# Side-chain changes in a minibinder for canine interleukin-3

The target was interleukin-3 (IL-3) from the dog, Canis lupus familiaris.

Target sequence: RPFSTDLPKQYFTMINEIMEMLNKSPSPSEEPLDSNEKETLLEDTLLRPNLDVFLNASSKFHKNGLLIWNNLKEFLPLLPTPTPRGEPISIMENNWGDFQRKLKKYLEALDNFLNFKNKP

Starting binder: MVNEPGLSKKENKELEILEEDEEFYKREIEELQDEIFEKQQKIIKAEKKGSKEAKEEIESLEFILKIMHENLSDTKGFYERVKRKREKLLS

Computed backbone of the complex, before any changes:
Amino acid sequence: RPFSTDLPKQYFTMINEIMEMLNKSPSPSEEPLDSNEKETLLEDTLLRPNLDVFLNASSKFHKNGLLIWNNLKEFLPLLPTPTPRGEPISIMENNWGDFQRKLKKYLEALDNFLNFKNKP
Amino acid sequence: MVNEPGLSKKENKELEILEEDEEFYKREIEELQDEIFEKQQKIIKAEKKGSKEAKEEIESLEFILKIMHENLSDTKGFYERVKRKREKLLS
């Protein structure tokens, strides 16, 4: 039976690659996330709807969008079924800084979720 | 839209929501079943290859399938719960 250390390493590598890219592309200024935004990004039943928002928005950020899309889409089958009326995170239109700060927080939630699911 | 005689406006609104949720979960179940089948076929193909790379792919797919089966079980539970609520409202 697979153990907690048997989670395919590639998923955590994918998260780290995106995080490194985000850290190398700082926005000029960044507002802190409010408590509602943090709660939405951390909610397990919103992990898949939130991922869909990030995947859809990534097409608008040409040079980084393909990297994000290719690495994140692989997580979709791992995420729990959403509730029918869950409201996912909103991202300001054409705002890389807003996308970046919210995606960073989402990646923390995704990493925590996957570590939780991988534990015996 | 359903409007059942003998139910209040509030109860008919609740019935509408329950029917929408039932359809939502039914679609999710069908999608999960399809995706599980596709990944099971990938494992069968990888087993025929027998390479080290194929064995690593099988391990990854087995992990994904474990989670997808858990999600399917949860979704079936949500579906049955909504169905029971709808039936109770109509009884």

Every structure and every change in binding described here was computed, not measured.

## Trial 1: I64→A and E70→A

On the starting binder's second helix, I64 sat against IL-3's Y11, P77 and L78, while E70 formed a salt bridge with the target's K117. In the double alanine variant, the predicted hold on the target was about unchanged, and the starting design remained the parent.

A64 only grazed IL-3's Y11 and L78, and A70 had no steady partner. A new salt bridge from binder K39 to target E74 may have offset these losses.

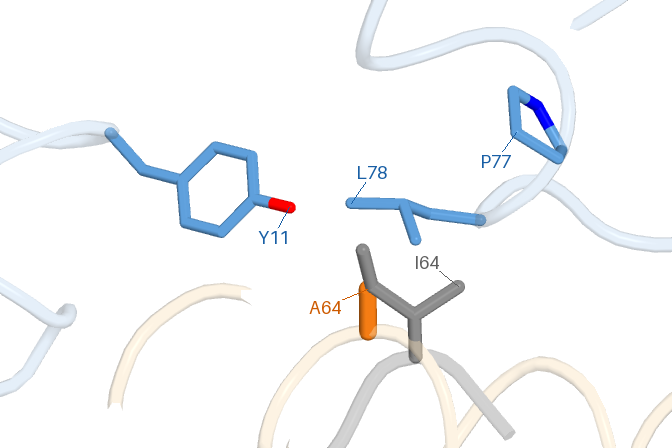
I64→A beside IL-3's Y11, P77 and L78, with the old side chain gray, the new one orange and target residues blue. Dashes in these pictures mark polar contacts in a single prediction; a bond that most other predictions lack is treated as absent in the text.

## Trial 2: F24→M and E56→K

F24, on the first helix, lay across P82, T83 and P84 in a target loop; E56, on the second, made no lasting contact. Applied to this binder, the pair was predicted to be highly detrimental and was dropped.

M24 reached only IL-3's P84, and K56 found no partner. Reduced loop coverage or the charge reversal could have been responsible.

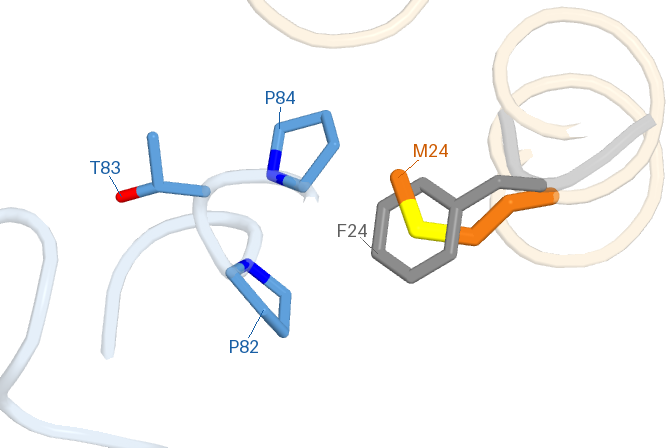
F24→M beside IL-3's P82, T83 and P84.

## Trial 3: F24→V and M68→W

The loop-facing F24 changed again, along with M68, which rested on IL-3's P77. Taken together, the mutations appeared to strongly disfavor binding in the model, so the parent stayed.

V24 just brushed the target's T83, while W68 met its P80 and hydrogen-bonded to its P77 backbone. The binder shifted, and its D21 lost a salt bridge to target R85. Accommodating the bulky tryptophan may have cost more than it gained.

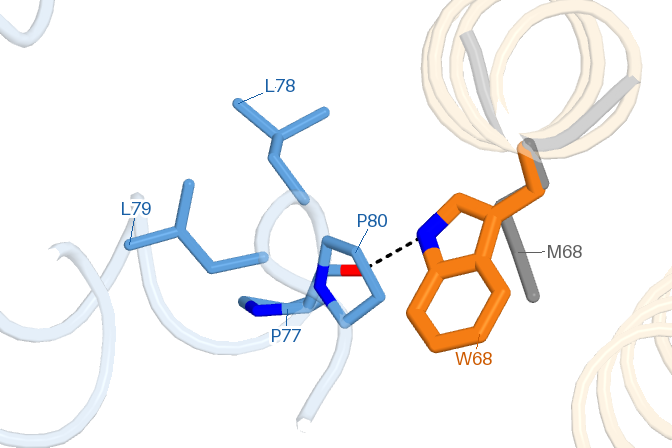
M68→W near IL-3's P77, L78, L79 and P80, with the old binder laid onto the new pose.

## Trial 4: L32→Y and I67→V

L32, on the first helix, scarcely reached IL-3's T81, and I67, on the second, leaned on its L78. With both mutations, predicted binding came out slightly stronger, and this variant became the parent.

Y32 hydrogen-bonded to the target's R48 and T81, while V67 touched its F3 and L78. Tyrosine's reach and hydroxyl plausibly suited those polar neighbors, though its contribution was not isolated.

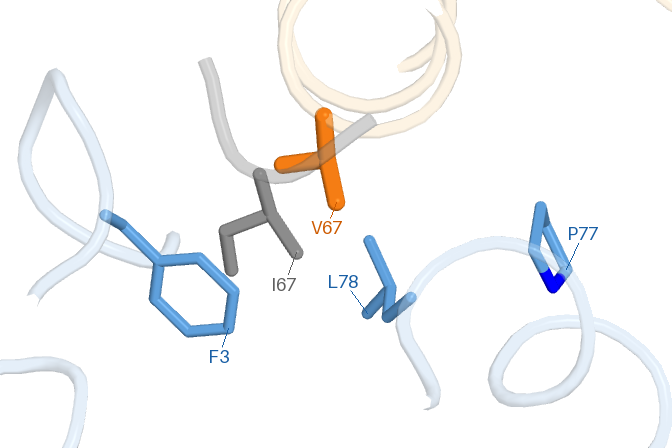
I67→V beside IL-3's F3, P77 and L78.

## Trial 5: E53→K and D74→N

On the second helix, E53 had no steady partner, while D74 formed a salt bridge with IL-3's R1. In this variant, the modelled hold on the target was probably weaker, and neither mutation was kept.

Neither new side chain engaged IL-3. Losing the charge pair may have hurt, even though binder E47 took up a bridge to the same arginine.

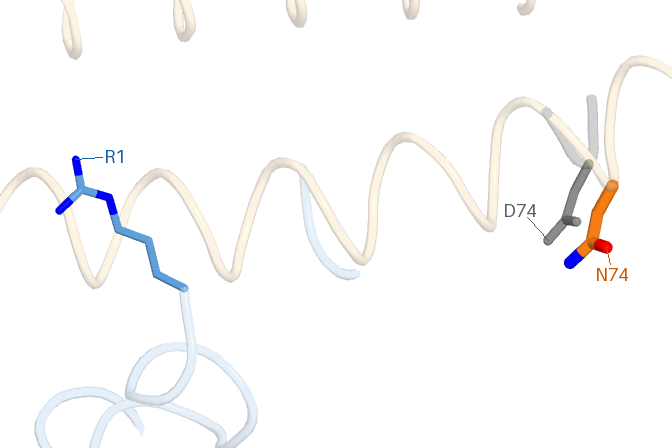
D74→N beside IL-3's R1.

## Trial 6: E31→F and M68→I

E31, on the first helix, made no stable contact, and M68 lay against IL-3's P77. These mutations were predicted to benefit binding, and both were carried forward.

F31 settled against the target's R48, L76 and P77, while I68 kept the proline contact. The ring seemed the likelier contributor, since an aromatic face can cover leucine, proline and the flat end of an arginine.

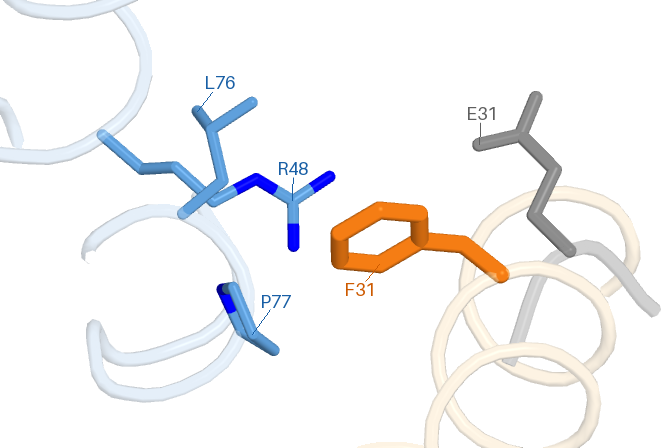
E31→F beside IL-3's R48, L76 and P77.

## Trial 7: I17→E and V67→I

The binder's I17 skimmed IL-3's R85, and V67 rested on the target's L78. As a pair, the mutations appeared neutral for predicted binding, leaving the parent in place.

E17 formed no salt bridge with that arginine, and I67 touched the same leucine. A complementary charge at the fringe apparently offered little.

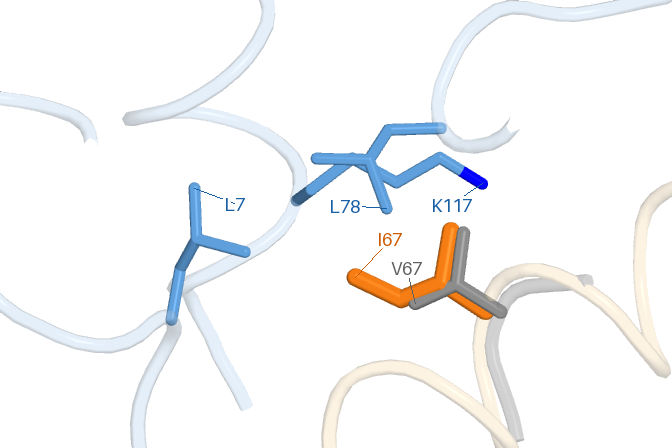
V67→I beside IL-3's L7, L78 and K117.

## Trial 8: F31→Y and F63→Y

F31 covered IL-3's R48, L76 and P77, while F63, on the second helix, lay along its D6, L7 and P8. With two tyrosines, computed binding came out about equal to that of the parent, which was retained.

Y31 lost the target's L76. Y63 lost its P8 but hydrogen-bonded to its N118. Keeping both rings probably preserved most of the useful packing.

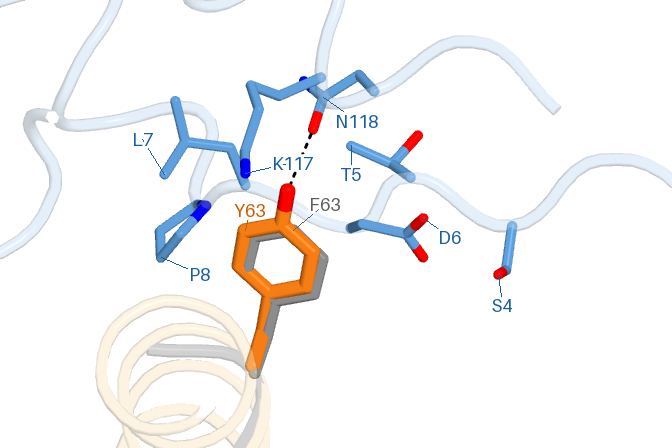
F63→Y among IL-3's S4 to P8, K117 and N118.

## Trial 9: I44→K and I64→A

I44, on the first helix, had no steady target contact, and I64 pressed on IL-3's Y11 and L78. In this variant, the predicted hold was stronger, making it the new parent.

K44 found no partner, and A64 made only glancing contact. Elsewhere, binder E56 paired with target K9, and binder F63 met target Y11. Alanine may have let the helix settle differently, but it had brought no net gain alongside E70→A, so the credit remained uncertain.

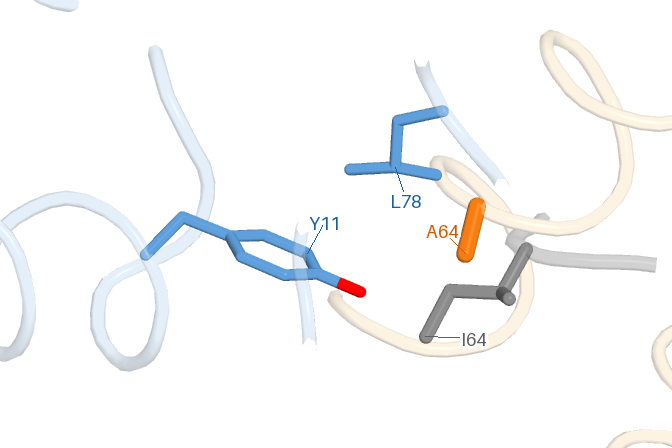
I64→A beside IL-3's Y11 and L78.

## Trial 10: F31→I and V67→I

F31 sat on IL-3's R48, L76 and P77, and V67 on its L78 and K117. Applied to this parent, the mutations were predicted to be detrimental and were discarded.

I67 kept valine's partners, but I31 lost the whole patch. Since V67→I had been tolerated in trial 7, the likely cause was the shorter, branched side chain at position 31.

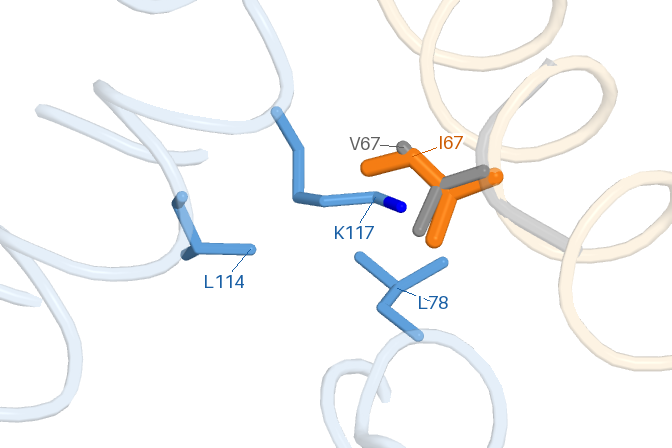
V67→I beside IL-3's L78, L114 and K117.

## Trial 11: Y32→L and I68→M

Y32 touched IL-3's P77 and T81 and hydrogen-bonded to its R48 and its L79 and T81 backbone. I68 contacted the target's P77 and L78. Together, these reversions appeared binding-neutral in the prediction, and the parent stood.

L32 and M68 each kept only IL-3's P77. Tyrosine's hydrogen bonds were perhaps worth less than they looked, as such bonds replace ones already made with water.

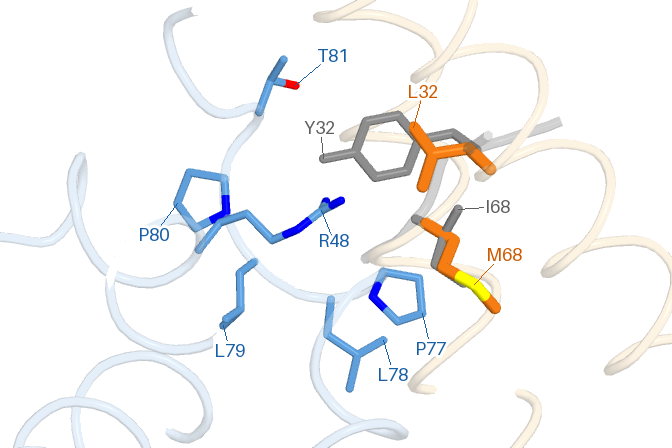
Y32→L and I68→M beside IL-3's R48 and P77 to T81.

## Trial 12: D21→E and F24→V

D21 touched IL-3's P84 and bridged to its R85, while F24 covered its P82 and P84. With both mutations, expected binding came out level with the parent's, and neither was adopted.

E21 kept the proline contact but lost the salt bridge, and V24 had no steady partner. The contacts did not explain this tolerance, which cautioned against blaming trials 2 and 3 on position 24 alone.

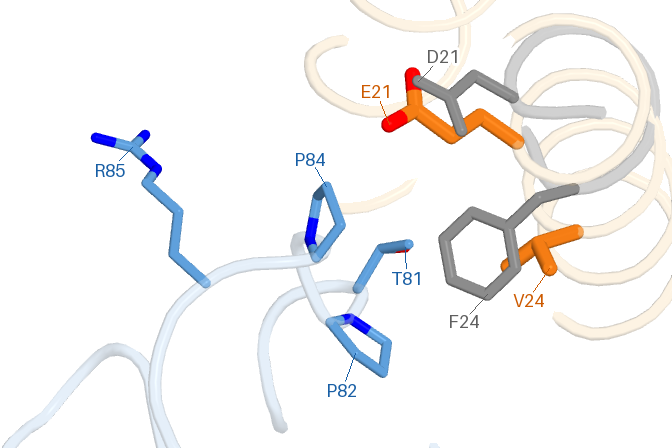
D21→E and F24→V beside IL-3's T81, P82, P84 and R85.

## Trial 13: E20→W and T75→Y

E20, on the first helix, hardly reached IL-3's R85; T75, on the second, sat against its T81. In this variant, the predicted hold was far weaker, and the pair was rejected.

W20 met the target's P84, and Y75 packed against and hydrogen-bonded to its P80 and T81. However, binder Y32 lost contact with that threonine. The large rings may have crowded a loop that was already well fitted.

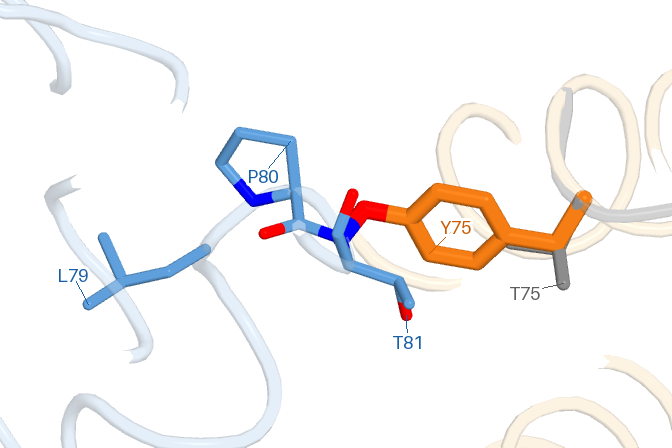
T75→Y beside IL-3's L79, P80 and T81.

## Trial 14: Y25→K and T75→S

Y25, on the first helix, leaned on IL-3's P84, and T75 on its T81. These mutations were predicted to harm binding and were not kept.

K25 hydrogen-bonded to the target's T81, which S75 only grazed. Binder residues E28 and F31 both lost their contacts with target R48. The new polar bonds probably could not repay the lost packing and salt bridge.

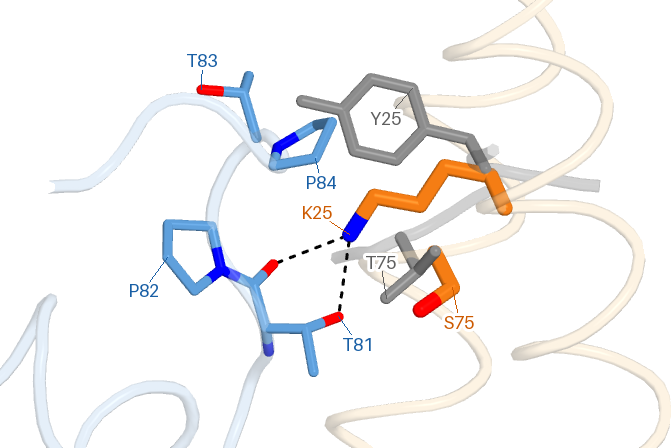
Y25→K and T75→S beside IL-3's T81 to P84.

## The design with E31→F, L32→Y, I44→K, I64→A, I67→V and M68→I

The best design came from trial 9 and included the mutations from trials 4 and 6. Its predicted binding was far better than the starting binder's, with a confidently modelled interface.

Final binder: MVNEPGLSKKENKELEILEEDEEFYKREIEFYQDEIFEKQQKIKKAEKKGSKEAKEEIESLEFALKVIHENLSDTKGFYERVKRKREKLLS

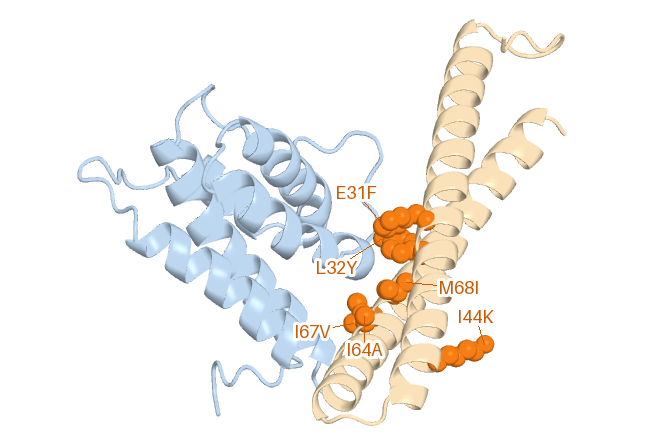
The whole final complex, with IL-3 pale blue, the binder pale orange and side chains that differ from the start as orange spheres.

## What IL-3 wants from a binder

The predictions favored two helices covering IL-3's proline-rich stretch from L76 to P84. The clearest preference was for an aromatic ring at binder position 31, against the target's R48 and P77. Binder Y25 and T75 lined the loop, E28 paired with target R48, and N71, never varied, hydrogen-bonded to the target's backbone.

On the second helix, the favored design had an aromatic at 63, alanine at 64 and medium-sized hydrophobic residues at 67 and 68, with acidic residues at 56 and 70 facing IL-3's K9 and K117. Binder positions 21, 24 and 32 could be more forgiving than their contacts suggested.

Because the mutations came in pairs, these preferences were inferences. With that caveat, the predictions favored keeping the rings at 25 and 31, threonine at 75 and probably the charge at 74, while avoiding bulky aromatics at 20, 68 and 75, even where they added contacts.